# Shaping a nanobody interface against CyaY

The target is the iron-sulfur cluster assembly protein CyaY from Myxococcia, with this sequence: MAASKYRERARQTMTAIVSAFDDVDADDVDVEEAGDVIHLRFRGGSRCVINTQSPVEQIWLAGEGRGWHFSYDETHGKWVSDKDSDEELFAVIARITKNAVSIDLTF

The starting binder is a nanobody (VHH) of 123 residues: QVQLVETGGGLVQAGGSLRLSCAASGSTSRMVIAGWFRQAPGKEREFVATIDTDDGSTYYADSVKGRFTISRDNGKNMVYLQMHSLKPEDTAIYYCAAMAVDVDNPYDAGPYWGQGTQVTVSS

Structure prediction before any mutation:
């Protein structure tokens, strides 16, 4: 079913995001996961918040005073922004992190 | 902490119109992503509409396209759902959901859900 496929993909995606910070110093980025939400707290006070939105089958992201809606692109196997297909979820997180604390993330 | 409050629900005859409002409390918070969802008794909560409050981009469920319009008023920190041509199938509790940033306290970005407002569409 489409709903269970979304749920498994979203779970794997959220796990991948948290794991990308495994080697990052908590003083640079504090990562908190609670239910369907990841909070990234950057040194300097800025934040990035990522959450799953199962009813719309999206991942929502707030960061840098902006918001993104990501939907899964089955053809290319990645989460892409609804308003700009060139913006991919992991790349946006990496960019926000680089801008905030000058750390290069790999997923 | 941001609280979302929905207003504007009620009883309306089929074919009628309603406008729902969602207000974010907290004098320094700003919604960056907002959406409307609904839940009929015994059913799962379903997506209705979302809006990016920065550029006004919108996204609708197929079942409401052409009948419902999501919009925002950033000066009032409000999001709206204008509903036209209402059908009995639109009967549900309507929930506002949002991610919001607080200019003075960036810790509290959400996601937030309102308590819901009942919409009942009679024949």
């Amino acid at each position: 079913m489409a709903a269970s496929k979304y749920r498994e993909r979203a779970r794997q995606t959220m796990t991948a995001i948290v794991s990308a910070f495994d080697d990052v110093d908590a003083d640079d980025v504090d990562v908190e996961e609670a239910g369907d939400v990841i909070h990234l707290r950057f040194r300097g006070g800025s934040r990035c918040v990522i959450n799953t939105q199962s009813p719309v089958e999206q991942i929502w992201l707030a960061g840098e005073g902006r918001g993104w809606h990501f939907s899964y692109d089955e053809t290319h196997g990645k989460w892409v922004s609804d308003k700009d297909s060139d913006e991919e979820l992991f790349a946006v997180i990496a960019r926000i992190t680089k801008n905030a604390v000058s750390i290069d993330l790999t997923f | 902490q941001v609280q979302l409050v929905e207003t504007g629900g009620g009883l309306v005859q089929a074919g009628g119109s309603l406008r729902l409002s969602c207000a974010a409390s907290g004098s320094t918070s700003r919604m960056v992503i907002a959406g409307w969802f609904r839940q009929a008794p015994g059913k799962e909560r379903e997506f209705v509409a979302t809006i990016d409050t920065d550029d006004g981009s919108t996204y609708y469920a197929d079942s409401v396209k052409g009948r419902f319009t999501i919009s925002r008023d950033n000066g009032k920190n409000m999001v709206y759902l204008q509903m036209h041509s209402l059908k009995p199938e639109d009967t549900a509790i309507y929930y506002c959901a949002a991610m919001a940033v607080d200019v003075d306290n960036p810790y509290d970005a959400g996601p937030y859900w309102g308590q819901g407002t009942q919409v009942t569409v009679s024949s």

The site lies mainly on the target's β-strands, which present V49, N51, W60, A62 and the stretch from R66 to H69. Helical P55 and V56 and loop residues G65, D82 and K83 border it. The nanobody starts with all three CDR loops against this surface, while its framework residues F37 and F47 meet target P55, V56 and W60.

Every structure and every effect on binding described here comes from computation, not experiment. Residues are numbered sequentially along each chain, without an antibody numbering scheme. All substitutions are in the binder, and each mutant is compared with its parent, the best design up to that point.

## The CDR2 and CDR3 loops

The first mutant combines D54->N in CDR2 with P106->N and G110->M in CDR3. In the parent, D54 grazes target R66, the backbone of P106 hydrogen-bonds to target R47, and G110 lies lightly against target V37, H39 and V49. For binding to the target, the combination is predicted to be detrimental. The mutant has no reliable pose, so its contacts cannot be read. Replacing a proline and a glycine could disturb the shape of CDR3, but no single substitution can be blamed.

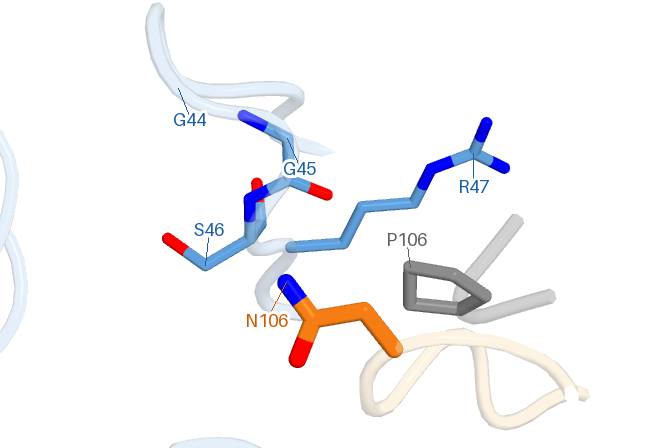
P106->N near target G44, G45, S46 and R47, with the old side chain in gray, the new one in orange and target residues in blue. Here and below, any dashes link polar atoms that lie close in one sampled model; the text goes by what most predictions agree on, which may be fewer bonds.

S57->Y changes a CDR2 serine that only brushes target K83. For this mutant, the modelled association is favored over that of the parent. The tyrosine lies against target H69 and K83, and binder D52 gains a hydrogen bond to that histidine as binder I33 loses contact with it. An aromatic ring probably covers the histidine and the lysine's aliphatic stem better than a short serine can. Y57 is carried forward.

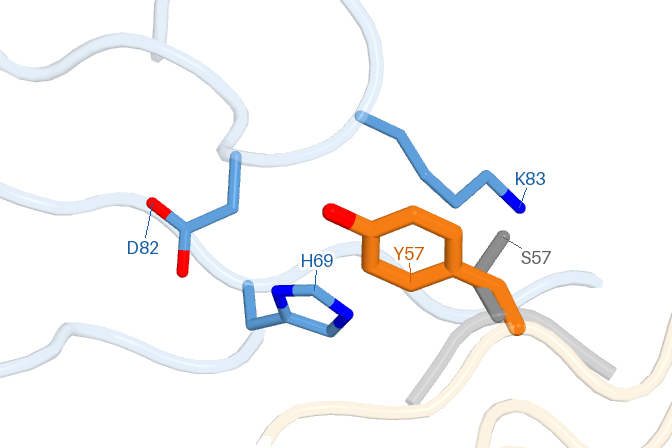
S57->Y with target H69, D82 and K83.

V103->Y enlarges a CDR3 residue that has no persistent contact with the target. With this substitution, predicted binding holds steady. The tyrosine makes only glancing contact with target R47, apparently too little to matter, and the parent keeps V103.

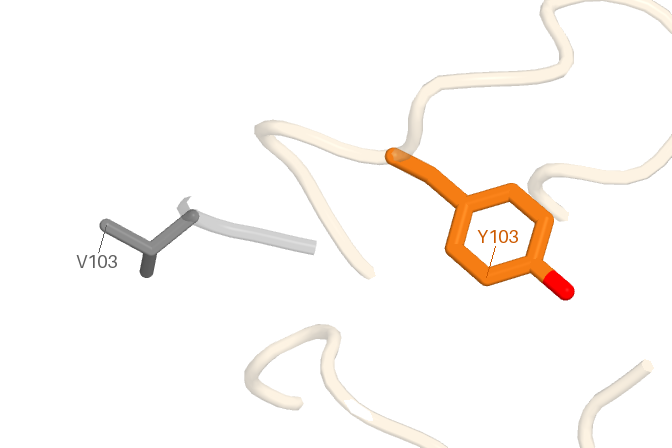
V103->Y, with the old binder superimposed on the new pose and no target residue close enough to show.

D104->V removes a negative charge from the next CDR3 position, which also lacks a stable target contact. For binding, the substitution is computed to be neutral. The valine finds no lasting partner either, which fits the outcome, and D104 stays.

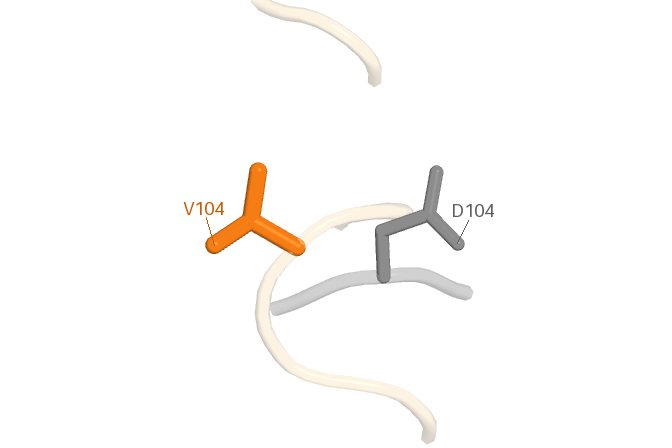
D104->V, with no target residue near enough to be drawn.

## The strand around target G67

The next mutant carries I33->A in CDR1 together with Y107->H and D108->E in CDR3. I33 rests against target W60, G67 and W68, whereas Y107 and D108 only skim target R47. The predicted association is strongly disfavored relative to the parent, and no dependable pose emerges. Shortening I33 would remove nonpolar surface from the middle of the site. That is a plausible cause, although its effect cannot be separated from those of the CDR3 changes.

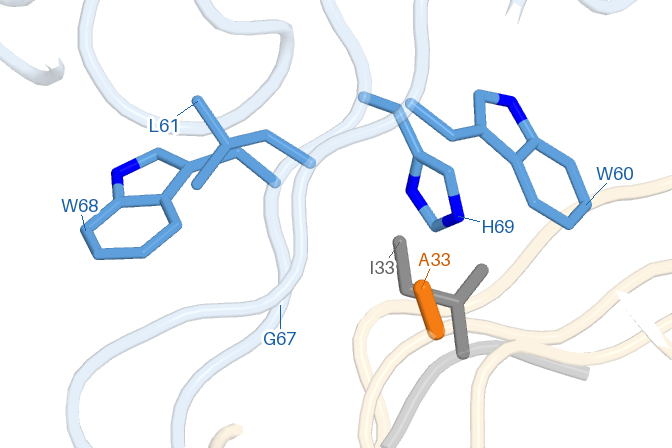
I33->A with target W60, L61, G67, W68 and H69.

D52->N replaces a CDR2 aspartate that hydrogen-bonds to target H69 and forms a salt bridge with target K83. With the amide in place, binding is expected to weaken. N52 loses both interactions and instead hydrogen-bonds to the backbone of target G67. Elsewhere, binder I33 regains contact with target H69, and binder Y57 meets target D82. The likely explanation is that asparagine gives up the charge pairing without offering enough in return. D52 is retained.

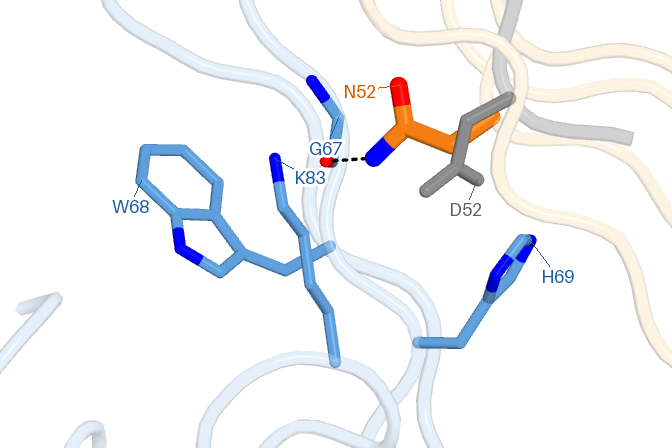
D52->N with target G67, W68, H69 and K83.

R30->G and V32->E in CDR1 are then combined with D52->R. In the parent, R30 hydrogen-bonds to the backbone of target G65, V32 sits against target R66 and G67, and D52 engages target H69 and K83. For binding, this set is predicted to be severely detrimental, and the mutant cannot be placed on the target with confidence. An arginine near target K83 may be repelled, and a glutamate may be costly to bury where valine sat. Either remains a conjecture, since three interface residues change at once.

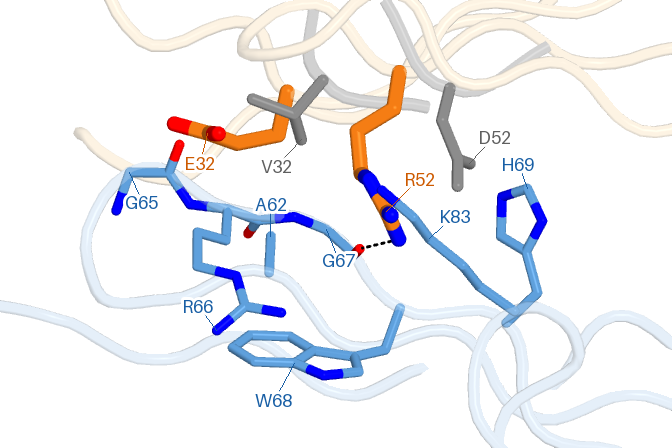
V32->E and D52->R with target A62, G65, R66, G67, W68, H69 and K83.

## CDR3 and the face of the sheet

Y107->I exchanges a CDR3 aromatic residue, in marginal contact with target R47, for a branched aliphatic one. The mutant's computed association is on par with the parent's. Isoleucine touches the arginine just as lightly, and binder Y57 gains a hydrogen bond to the backbone of target D82. Position 107 seems too peripheral for the ring to matter much, and the parent is unchanged.

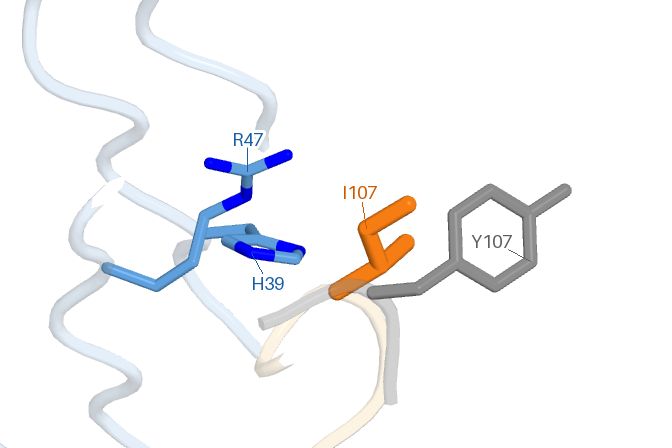
Y107->I with target H39 and R47.

M99->V shortens a CDR3 side chain that spreads across target V49, N51, W60, L61 and A62. With valine, modelled binding stays about level. V99 reaches only target V49 and A62. Binder V32 trades target G67 for A62, and binder I33 loses target W68. The contacts do not explain why so much can be lost at so little cost, though a smaller hydrophobic residue appears tolerable here. M99 stays.

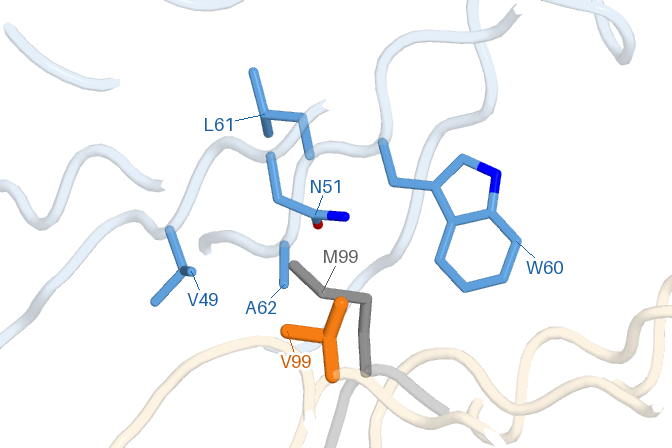
M99->V with target V49, N51, W60, L61 and A62.

P111->F replaces a CDR3 proline that lies against target V37 and N51. For binding, the substitution is predicted to be beneficial. The phenylalanine keeps the contact with target N51 and exchanges target V37 for W60. Binder V101 also comes to rest against target G65, and binder A109 against target A62. The larger ring probably helps by covering the tryptophan, though the loop's adjustment may contribute too. F111 joins Y57 in the parent.

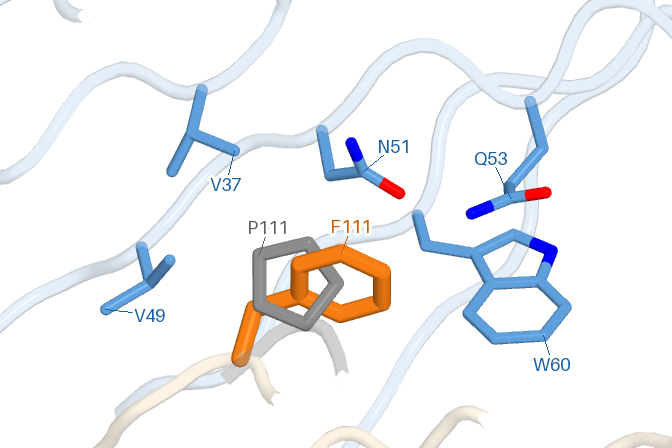
P111->F with target V37, V49, N51, Q53 and W60.

D104->V is now made in the parent that contains F111, where the aspartate still has no persistent target contact. The modelled association is strongly disfavored relative to this parent. V104 makes no stable contact either, but in CDR2, D52 loses its hydrogen bond to target H69 while Y59 gains one to target D82. These distant shifts do not readily account for so large a loss. The same substitution was neutral earlier, a warning that a result in one background may not transfer to another. D104 is kept.

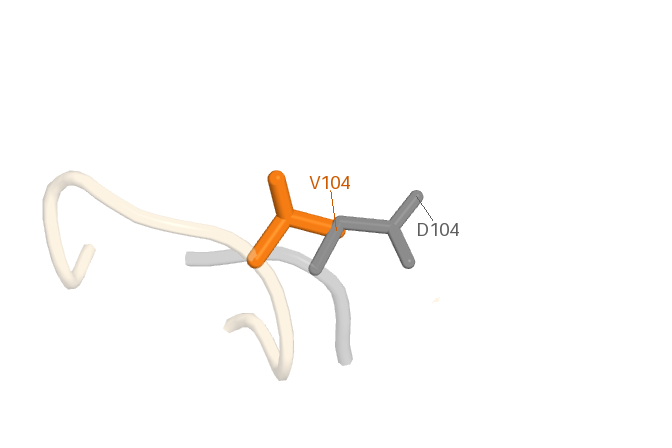
D104->V in the F111 background, with no target residue close enough to show.

## The loops along target R47 and R66 to H69

D52->I puts a nonpolar side chain in place of the aspartate that pairs with target H69 and K83. With isoleucine, predicted binding improves. I52 nestles against target G67, W68, H69 and K83, and binder T50 now touches target H69 and hydrogen-bonds to it. CDR1 adjusts as well: R30 loses its bond to target G65, V32 moves from target G67 to A62, and I33 leaves target W68.

Asparagine and isoleucine both remove the salt bridge, yet their outcomes are opposite. The inference is that close nonpolar contact can more than repay the lost charge, particularly when a neighbor takes over the bond to the histidine. I52 is carried forward.

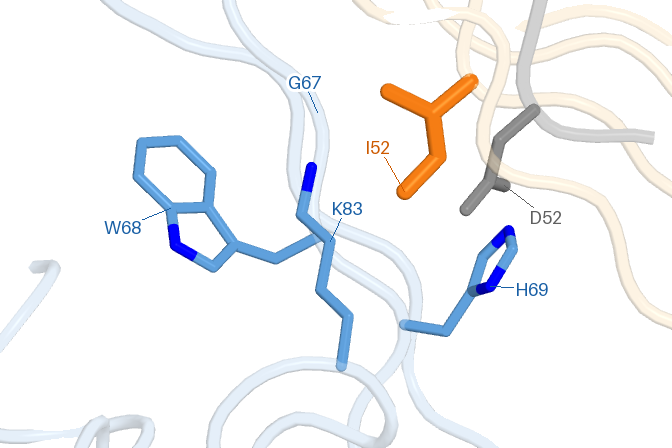
D52->I with target G67, W68, H69 and K83.

G110->N adds a side chain to a CDR3 glycine that grazes target H39 and V49. For binding, the change is computed to be detrimental. The asparagine only skims target V37 and V49, so the contacts offer little explanation. The loop may need glycine's small size or backbone freedom, which would also fit the poor result of the earlier mutant containing G110->M. Glycine stays.

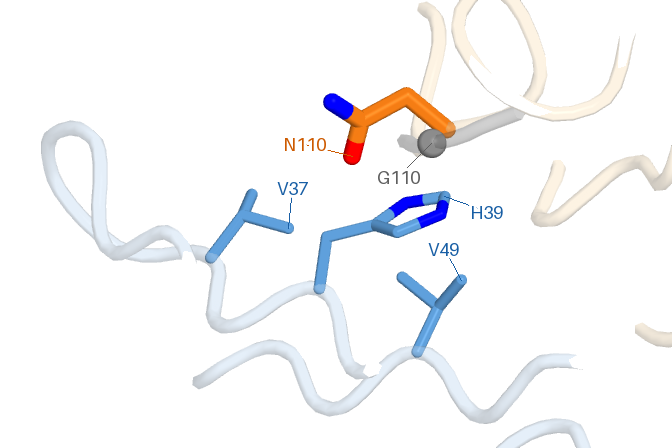
G110->N with target V37, H39 and V49.

The next mutant combines D54->H in CDR2 with D104->V and P106->A in CDR3. In the parent, D54 brushes target G65 and R66, D104 has no lasting target contact, and P106 lightly touches target R47. The predicted association is favored over that of the parent. H54 lies firmly against target R66, while V104 still lacks a partner and A106 remains marginal. A histidine ring resting on arginine is a plausible source of the gain, but no mutant isolates it, and D104->V has already behaved differently in different backgrounds. All three substitutions pass into the parent.

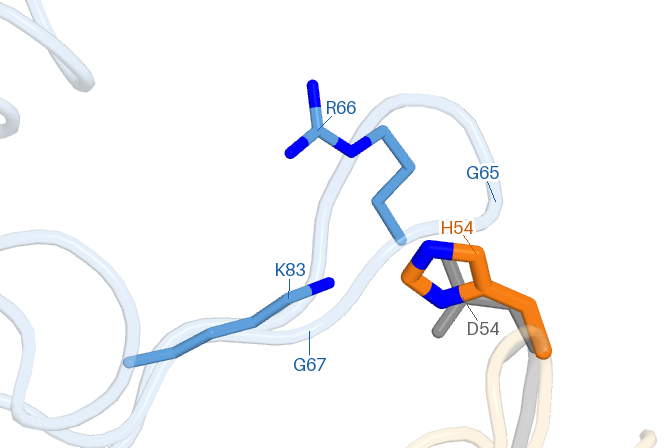
D54->H with target G65, R66, G67 and K83.

## The edges of the site, near target K83 and R47

Y57->F removes the hydroxyl from a CDR2 tyrosine that covers target H69, D82 and K83 and hydrogen-bonds to the backbone of D82. With phenylalanine, binding is expected to hold steady. The ring keeps the same neighbors, without the hydrogen bond. In CDR3, the backbone of D102 gains a hydrogen bond to target R47, and A109 meets target H39. The ring thus seems to matter more than the hydroxyl, although the new CDR3 contacts could mask a small loss. The parent keeps Y57.

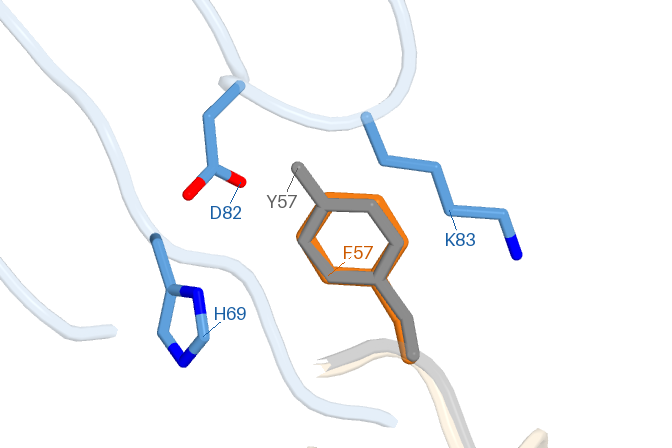
Y57->F with target H69, D82 and K83.

Y57->R replaces that same tyrosine, with its contacts to target H69, D82 and K83, by a flexible, positively charged residue. For binding, the substitution is predicted to be highly detrimental. Arginine retains only target K83 and forms no salt bridge with target D82, while binder F111 loses a contact with target Q53. The mutant probably suffers both from uncovering the histidine and from placing like charges together. Taken with serine and phenylalanine, this points to a preference for an aromatic ring, and Y57 stays.

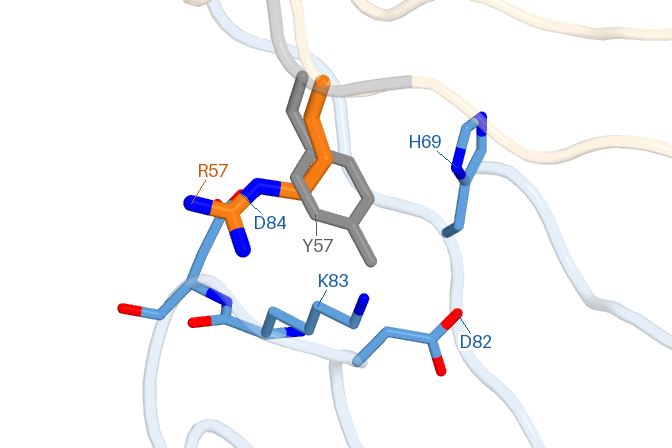
Y57->R with target H69, D82, K83 and D84.

V101->T introduces a hydroxyl at a CDR3 position that has no persistent target contact in the current parent. The computed association is on par with the parent's. Threonine is similar in shape to valine and likewise finds no steady partner, so the substitution is not adopted.

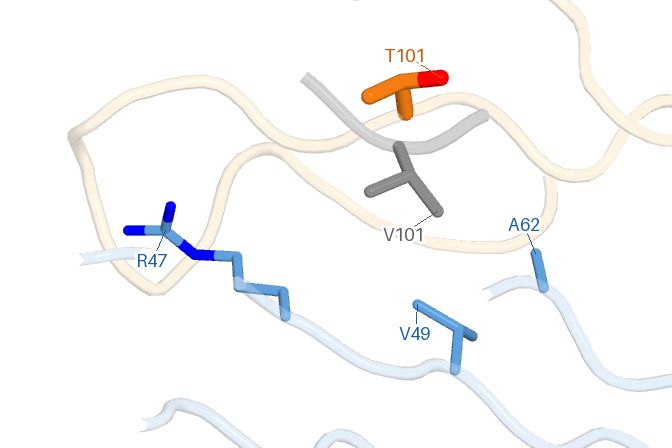
V101->T with target R47, V49 and A62.

## The complete interface

The best design carries D52->I, D54->H, S57->Y, D104->V, P106->A and P111->F. It is predicted to bind far better than the starting nanobody, and its interface is modelled with confidence.

Its sequence is: QVQLVETGGGLVQAGGSLRLSCAASGSTSRMVIAGWFRQAPGKEREFVATIITHDGYTYYADSVKGRFTISRDNGKNMVYLQMHSLKPEDTAIYYCAAMAVDVVNAYDAGFYWGQGTQVTVSS

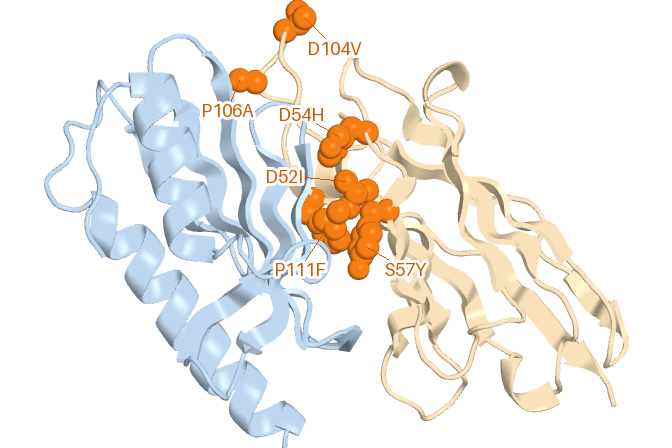
The whole complex, with the target in pale blue, the binder in pale orange and side chains that differ from the start as orange spheres.

The predictions favor a binder that covers target W60 with hydrophobic side chains. Binder I33, F37, T50, M99 and F111 surround this tryptophan, and an aromatic ring at 111 does better than proline. Position 99 accepts methionine or valine. The framework supports this patch, with F37, F47 and nearby CDR2 residue Y59 meeting the helix at target P55 and V56.

Around target G67, H69 and K83, the models favor a branched nonpolar residue at binder position 52 and an aromatic one at 57. Polar interactions complete the patch: binder T50 hydrogen-bonds to target H69, and binder D55 keeps a salt bridge with target K83. Binder V32 and H54 lie against target R66, though neither is tested alone.

The predictions argue against arginine at binder position 57, asparagine at 52 and replacing the glycine at 110. Mutants that include I33->A or the set R30->G, V32->E and D52->R also fare very badly, with the individual causes unresolved. The substitutions tried alone at 101, 103 and 107 make little predicted difference. Position 104, however, shows that even a residue with no steady target contact needs checking again whenever the parent changes.